User: The target is an arsenate reductase from Thermodesulfobacteriota, possibly a single domain of it, and the binder is an antibody Fv.

Target sequence: MFDEKGIEITEAVEARKQKIEGDAAWKILAGADELIVGRGKKFTSFDPKKDDKEAILKVCLGRTGNLRAPTLKMGKRVVVGFNDDMYAEFVA

Starting binder: VH: QVQLQQPGAELVKPGASVKLSCKASGYTFTVDLFHWVKQRPGRGLEWIGRIWVSKGKVAYNEKFKSKATLQVDKPSSTAYMQLSSLTSEDSAVYYCARLIIKGRLFYEYWGQGTTLTVSS VL: QAVVTQESALTTSPGETVTLTCRSSTGDGAFQPLANWVQEKPDHLFTGLIGGTSNRIPGVPARFSGSLIGDKAALTITGGQTEDEAIYFCALTYDGRQVFGGGTKLTVL

Modelled complex:
């Protein structure tokens, strides 16, 4: 019931309403030229065309196998998760 | 309570440079960014660039990359924008807007603007 | 370059609900990561309303809310007031940049 839908773009809003699992999550991630994934206060950059699919999914999927929220798609850049520094660097 | 103070007006001659200031008051935040925006009469708003206070990192609109230089003075909580080689096309109102990111909350506060007039 | 499109003008009445929209014109999935909404009143008085698409700025009246509706960012004024007559700009983040829309002139009759 919070304002999370206001932070999330169409793809992330759909993740909240429709859990995005497995192949559907990979389709979103693989479409990126640059994938930025946040965990805690850190973030890591991936290239979905070169980096290992299972390694990417391990950090992008939550405990239930759904794409972590929030997830933003900004053209060919996808940002998974949230932390302040990551958003200041790549989003704001 | 966050407030931004900008000088109301600046009058400068063509060819000169000017340094516009934006002084912030209130609590200092870890993620604190100053955006600069240009407004001319009958034209919309143009984003010039922004500076991340704690890191000193800047991003510019390509249109303004050779015109504007963004700086920040952390001790005084003051952001600066220098505009160089002024022409009449630079006459506009210039706003600073302070973006604070705290958790998943994004608060943007606007200054009152500085009216820059470039005139012989 | 991305172009951000807003309605040029809308008319409402006191007490009515009105929704302003903001959309990227790129057509690449109509992607809108974060939207900021700002109100301009005479003479060049700018007030931030919504940050991060849905975060109401402290002190902004509760009648203002931000959301996503499909591929558009939206500003909804629930129970509009005569003092809400203003120009409303959105800014969208696209590829690490902010791009302003042209502004919506809201008239309250």
């Amino acid at each position: 019931m919070f304002d999370e839908k206001g932070i999330e773009i169409t793809e992330a809003v759909e993740a909240r309403k429709q859990k995005i699992e497995g192949d559907a999550a990979w389709k979103i991630l693989a479409g990126a030229d640059e994938l930025i994934v946040g965990r805690g206060k850190k973030f890591t950059s991936f290239d979905p065309k070169k980096d290992d699919k299972e390694a990417i999914l391990k950090v992008c999927l939550g405990r239930t196998g759904n794409l972590r929220a929030p997830t933003l798609k900004m053209g060919k850049r996808v940002v998974v998760g949230f932390n302040d520094d990551m958003y200041a660097e790549f989003v704001a | 309570q966050v407030q931004l103070q900008q000088p109301g007006a600046e009058l400068v001659k063509p060819g000169a440079s000017v340094k516009l200031s934006c002084k912030a008051s209130g609590y200092t935040f870890t993620v604190d960014l100053f955006h600069w925006v240009k407004q001319r009469p009958g034209r919309g708003l143009e984003w010039i660039g922004r500076i991340w206070v704690s890191k000193g990192k800047v991003a510019y609109n390509e249109k303004f990359k050779s015109k504007a230089t963004l700086q920040v003075d952390k001790p005084s909580s003051t952001a600066y924008m220098q505009l160089s080689s002024l022409t009449s096309e630079d006459s506009a109102v210039y706003y600073c807007a302070r973006l604070i990111i705290k958790g998943r909350l994004f608060y943007e506060y606007w200054g009152q603007g500085t009216t820059l007039t470039v005139s012989s | 370059q991305a172009v951000v499109t807003q309605e040029s003008a809308l008319t409402t009445s006191p007490g009515e609900t009105v929704t302003l929209t903001c959309r990227s014109s790129t057509g690449d999935g109509a992607f809108q990561p974060l939207a900021n909404w700002v109100q301009e009143k005479p003479d060049h008085l700018f007030t931030g309303l919504i940050g991060g698409t849905s975060n109401r700025i402290p002190g902004v009246p509760a009648r203002f809310s931000g959301s996503l509706i499909g591929d558009k960012a939206a500003l909804t004024i629930t129970g509009g007031q005569t003092e809400d007559e203003a120009i409303y700009f959105c800014a969208l983040t696209y590829d690490g940049r902010q791009v302003f829309g042209g502004g919506t002139k809201l008239t309250v009759l």

Where is the site?

Model: The binder starts on the target's helical stretch from Asp84 to Val91, a mix of acidic and hydrophobic residues, and also reaches Ile9, Pro70 and Phe82. Numbering runs sequentially along each chain. All structures and binding outcomes here are computed, not measured. Each mutant is compared with the parent, the best design so far.

User: Does heavy-chain R104L with light-chain P33V/S54H strengthen binding?

Model: No, predicted binding stays roughly level, so the parent stays. Heavy-chain Leu104 keeps arginine's contact with target Phe82 but loses Pro70. Light-chain position 33 leaves target Ile9, while His54 only grazes Val13 and Glu14. The lost contacts may be minor ones.

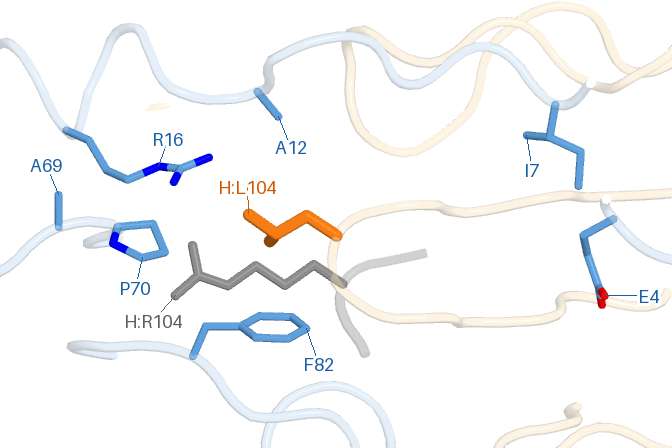
Heavy-chain R104L near target Pro70 and Phe82, with the old side chain gray, the new one orange and target residues blue. The close-ups each come from a single predicted structure, whose polar contacts are dashed; some don't hold up in repeat predictions, and the text doesn't count them.

User: Can I order heavy-chain W52L with light-chain T93L/G96Q without losing binding?

Model: Yes, predicted binding improves greatly, and this becomes the parent. Where light-chain Gly96 hardly touched, glutamine packs against target Phe90 and hydrogen-bonds to the backbones of Glu89 and Val91. Light-chain Leu93 still just brushes Val91. Heavy-chain Leu52 keeps only Glu89 of tryptophan's partners, dropping Asp85 and Ala88.

As the binder shifts, heavy-chain Lys55 gains a salt bridge to target Glu89, and light-chain Tyr94 a hydrogen bond to the Gly75 backbone. The added polar bonds plausibly help, though no change is isolated.

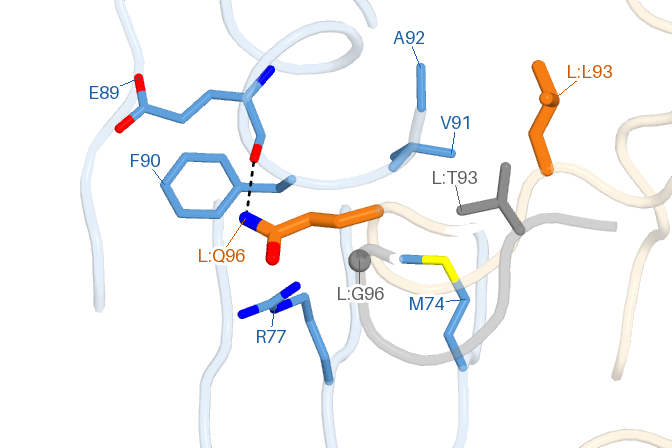
Light-chain T93L/G96Q near target Glu89, Phe90, Val91 and Ala92.

User: Does heavy-chain K102Y/R104I with light-chain L93M make a better or worse binder?

Model: A worse one, in the prediction. The binder docks differently. Heavy-chain Tyr102 reaches target Phe82, but position 104 gives up that ring and its backbone hydrogen bond to Asp84. Light-chain Met93 makes only glancing contacts. The new packing apparently fails to compensate.

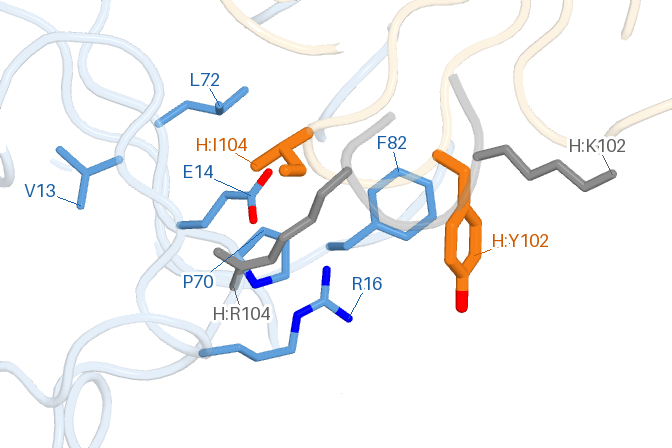
Heavy-chain K102Y/R104I near target Arg16, Pro70 and Phe82, with the old binder laid onto the new pose.

User: Characterise the effect of heavy-chain L52R/F106P with light-chain L34V.

Model: Very unfavourable: modelled binding suffers badly. In a different pose, heavy-chain Arg52 trades target Glu89 for Ala88 and a salt bridge to Asp85. Heavy-chain Pro106 loses phenylalanine's packing on target Phe82, and light-chain position 34 moves from Tyr87 to Met74. Leaving both aromatic rings may outweigh the new charge pair.

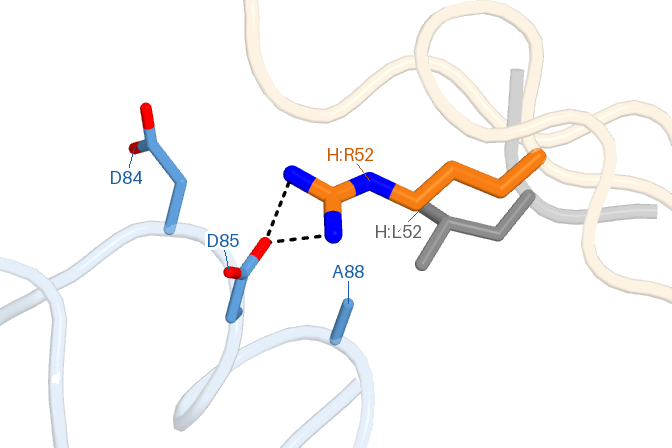
Heavy-chain L52R near target Asp84, Asp85 and Ala88, with the old binder laid onto the new pose.

User: Does heavy-chain I101T/R104K with light-chain Y94E tighten the hold?

Model: No, predicted binding is far weaker, with no reliable placement of the binder. In the parent, heavy-chain Ile101 rests on target Asp84, Tyr87 and Ala88, heavy-chain Arg104 on Phe82, and light-chain Tyr94 on Met74. Threonine and glutamate may be too polar for their spots.

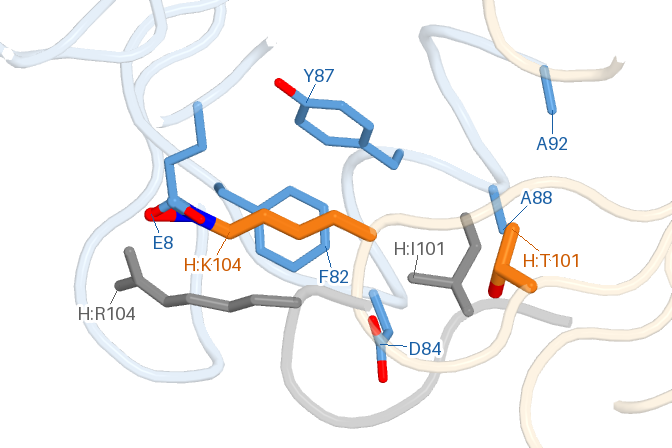
Heavy-chain I101T/R104K with target Phe82, Asp84, Tyr87 and Ala88.

User: Is heavy-chain K102S safe to order?

Model: No, binding is expected to drop sharply. Lysine and serine both merely skim target Asp84, so local contacts don't explain it. The binder shifts, and light-chain Asp95 loses its backbone hydrogen bond to target Val91. Lysine's charge might help near this acidic surface.

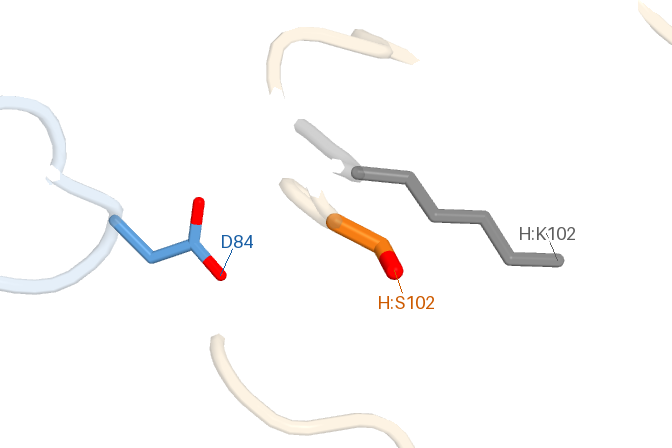
Heavy-chain K102S beside target Asp84.

User: Is the binder better or worse with heavy-chain L33I/K57G and light-chain A30G?

Model: Much worse, as modelled. Heavy-chain Gly57 cannot make lysine's salt bridge to target Glu89, and Ile33 keeps target Ala88 but loses Ala92. Light-chain Gly30 loses a faint touch on target Ile28, which light-chain Phe31 picks up. The missing salt bridge is a plausible cause, but is not tested alone.

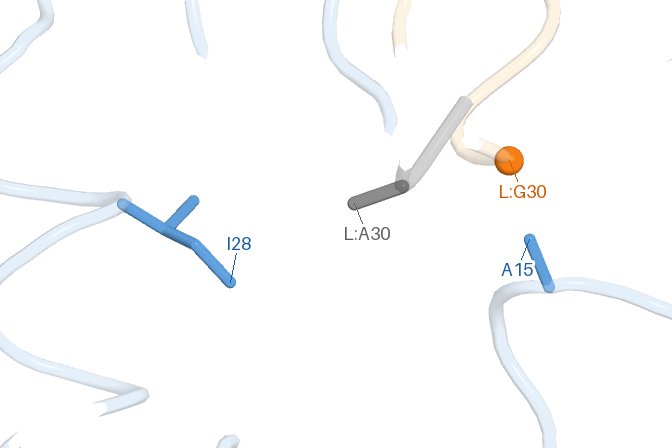
Light-chain A30G near target Ala15 and Ile28.

User: What is the effect of heavy-chain K57R/R104K with light-chain R97K?

Model: Strongly unfavourable for predicted binding, although every charge is conserved. Heavy-chain Arg57 still pairs with target Glu89. Heavy-chain Lys104 stays on target Phe82 but loses the backbone hydrogen bond to Asp84, and light-chain position 97 loses a slight touch on Ala92. These losses only partly explain so large a drop.

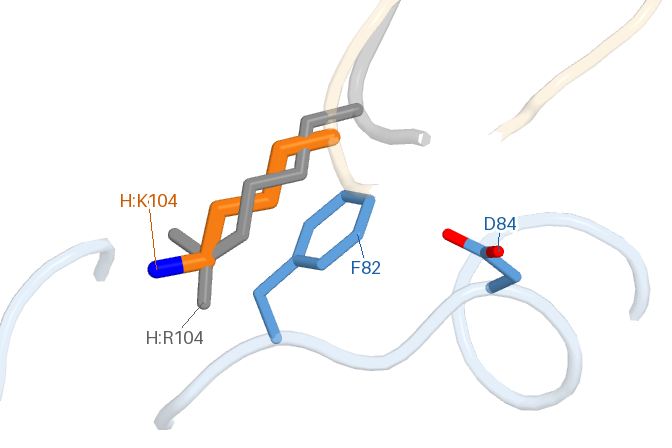
Heavy-chain R104K near target Phe82 and Asp84.

User: Does heavy-chain L33A/L52P with light-chain L34I strengthen binding?

Model: No, computed binding weakens. Heavy-chain Ala33 and Pro52 lose the leucines' contacts with target Ala88, Ala92 and Glu89, perhaps for lack of reach. The binder docks differently, with light-chain Ile34 leaving target Tyr87 for Ala12, Val13, Glu14 and Leu72.

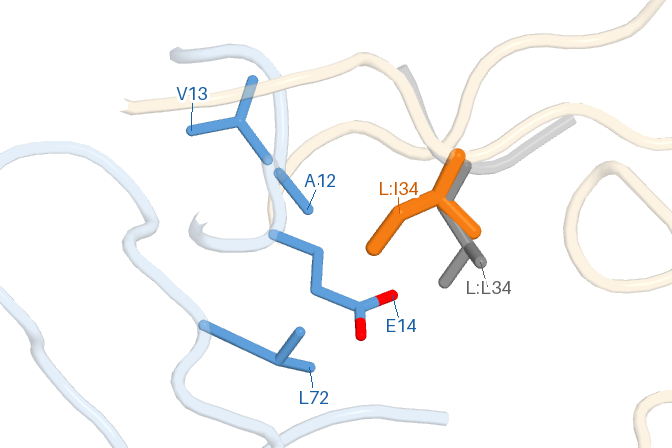
Light-chain L34I near target Ala12, Val13, Glu14 and Leu72, with the old binder laid onto the new pose.

User: Can I order light-chain L34P without losing binding?

Model: Yes, binding is predicted to improve, making this the parent. Proline packs against target Tyr87 as leucine did. The gains lie elsewhere: light-chain Phe31 settles on target Thr71, and light-chain Leu93 on Ala92. Proline restricts the backbone, so it may set the loop in a better-fitting shape.

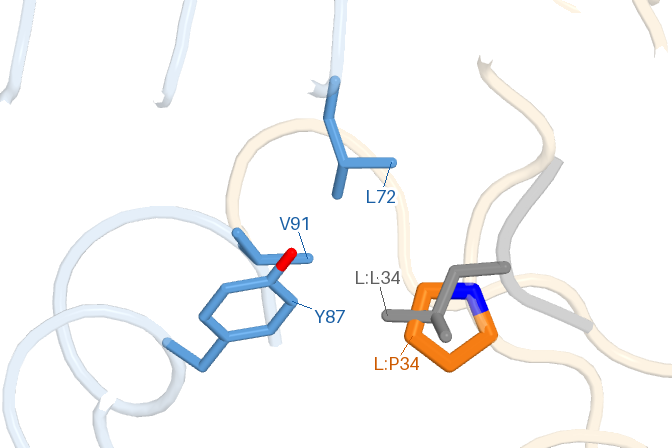
Light-chain L34P near target Leu72, Tyr87 and Val91.

User: Does light-chain Y94E alone make a better or worse binder?

Model: A far worse one, by prediction. Glutamate still contacts target Met74, but tyrosine's hydrogen bond to the Gly75 backbone disappears, as does the backbone pairing with Val91. This suggests the spot suits a large, neutral ring with a hydrogen-bond donor, and it fits the earlier mutant containing Y94E.

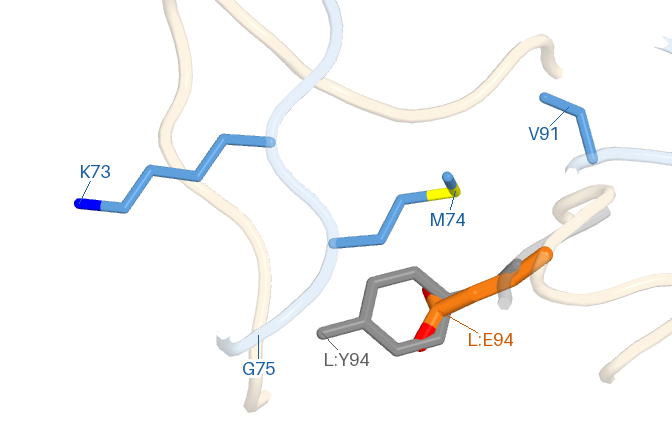
Light-chain Y94E near target Met74, Gly75 and Val91.

User: Characterise heavy-chain R104K with light-chain F31H/D95G.

Model: Very unfavourable: predicted binding falls steeply. Light-chain His31 loses phenylalanine's packing on target Ile28, Thr71 and Leu72, perhaps being too polar. Light-chain Gly95 keeps the backbone bond to target Val91 but loses the salt bridge to Arg77. Heavy-chain Lys104 leaves target Pro70 and Phe82, and heavy-chain Lys55 no longer pairs with Glu89.

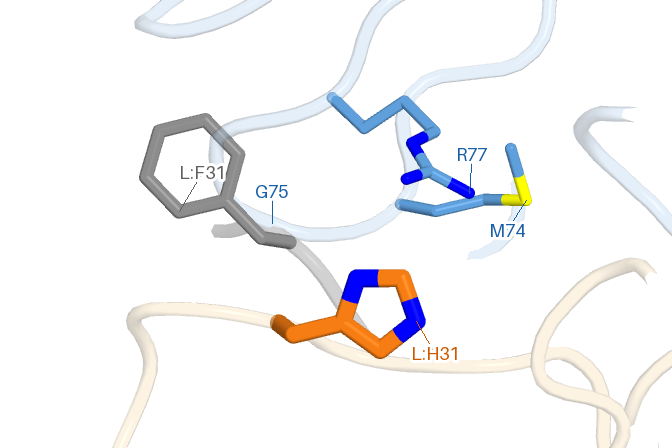
Light-chain F31H with target Met74, Gly75 and Arg77, the old binder laid onto the new pose.

User: Does heavy-chain L33I/L99M with light-chain F31V improve the grip?

Model: No, modelled binding is far weaker, and no dependable pose emerges. The parent's heavy-chain Leu33 packs against target Ala88 and Ala92, while Leu99 only brushes Ala92. Valine may be too small to cover the patch under light-chain Phe31, though L33I also appears in an earlier weaker mutant.

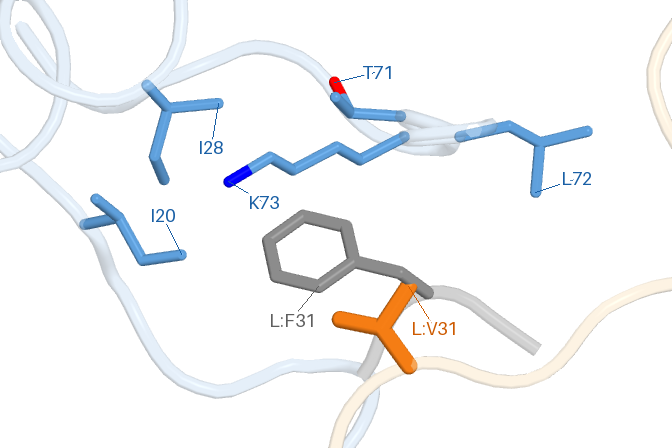
Light-chain F31V near target Ile28, Thr71 and Leu72, with the mutant laid onto the parent's pose.

User: Is heavy-chain G103D/R104G with light-chain A30L safe to order?

Model: Yes, predicted binding improves, and this becomes the parent. Light-chain Leu30 packs against target Ile28, where alanine only skimmed Ala15 and Thr71. Light-chain Phe31 gains target Ala69 and Pro70.

Heavy-chain Gly104 gives up arginine's packing on target Pro70 and Phe82 but hydrogen-bonds through its backbone to Asp84. Heavy-chain Asp103 keeps its own backbone bond there, despite bringing like charges together. The added packing and hydrogen bond may outweigh that repulsion, but the changes cannot be credited separately.

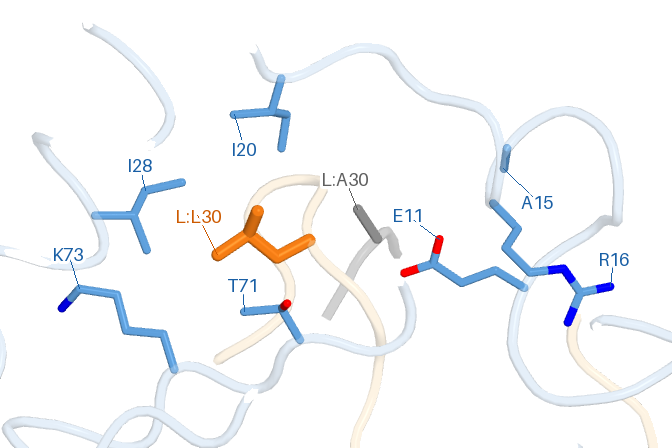
Light-chain A30L near target Ala15, Ile20, Ile28 and Thr71.

User: Is the binder better or worse with heavy-chain F106L and light-chain L30W/L93T?

Model: Far worse in the prediction, which cannot place it with confidence. All three original residues make hydrophobic contacts: heavy-chain Phe106 with target Phe82, light-chain Leu30 with Ile28, and light-chain Leu93 with Ala92. Losing a ring, adding bulk or adding polarity could each spoil the fit.

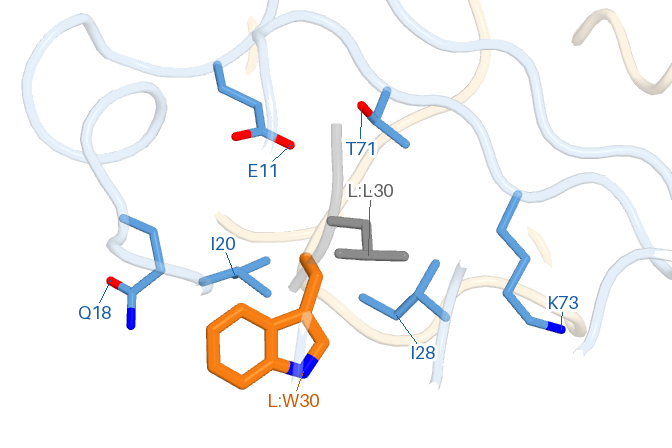
Light-chain L30W near target Ile20, Ile28 and Thr71, with the mutant laid onto the parent's pose.

User: What is the effect of heavy-chain K55S with light-chain Q32N/P33I?

Model: Unfavourable: predicted binding suffers. Heavy-chain Ser55 loses lysine's packing and salt bridge with target Glu89, and heavy-chain Lys57 stops packing there too. Light-chain positions 32 and 33 touch the target only faintly before and after, so the looser hold on Glu89 is the likelier cause.

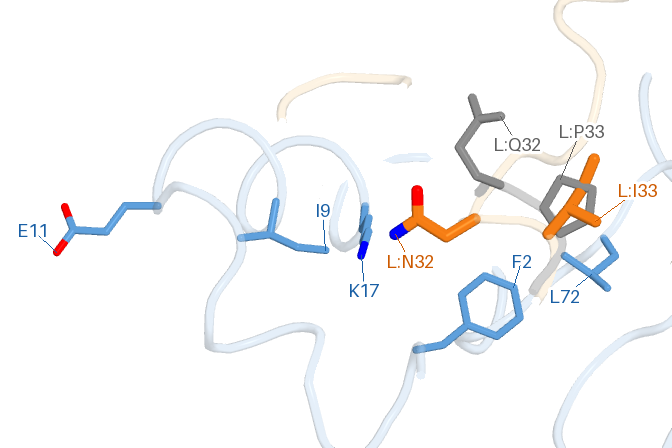
Light-chain Q32N/P33I near target Glu11 and Leu72.

User: Which design comes out best?

Model: The one carrying heavy-chain W52L/G103D/R104G and light-chain A30L/L34P/T93L/G96Q. It is predicted to bind far better than the start, with a confidently modelled interface.

Its sequence: VH: QVQLQQPGAELVKPGASVKLSCKASGYTFTVDLFHWVKQRPGRGLEWIGRILVSKGKVAYNEKFKSKATLQVDKPSSTAYMQLSSLTSEDSAVYYCARLIIKDGLFYEYWGQGTTLTVSS VL: QAVVTQESALTTSPGETVTLTCRSSTGDGLFQPPANWVQEKPDHLFTGLIGGTSNRIPGVPARFSGSLIGDKAALTITGGQTEDEAIYFCALLYDQRQVFGGGTKLTVL

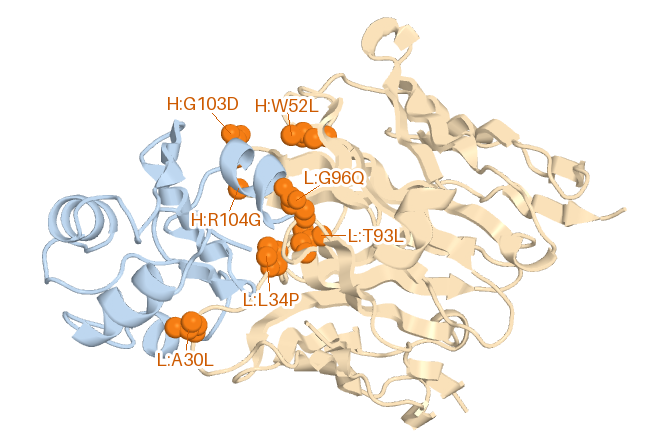
The whole final complex, with the target pale blue, the binder pale orange and side chains that differ from the start as orange spheres.

User: What does this target want from a binder?

Model: The predictions favor backbone hydrogen bonds around target Glu89 to Ala92, supplied by light-chain Tyr94, Asp95 and Gln96 and heavy-chain Arg50, with Tyr94 also reaching Gly75. They favor opposite charges nearby: heavy-chain Lys55 and Lys57 for target Glu89, and light-chain Asp95 for Arg77.

Hydrophobic side chains complete the fit. Heavy-chain Leu33 and Ile101 cover target Ala88, and Phe106 meets Phe82. Light-chain Leu30 meets target Ile28, Phe31 lies across Ala69 to Thr71, Pro34 rests on Tyr87, and Leu93 on Ala92. Heavy-chain position 104 can do without a side chain, its backbone bonding to target Asp84.

The predictions argue against glutamate at light-chain 94 and serine at heavy-chain 102, each tested alone. With less certainty, since these changes come in groups, they also disfavor removing the lysines at target Glu89, replacing either phenylalanine, or putting lysine at heavy-chain 104.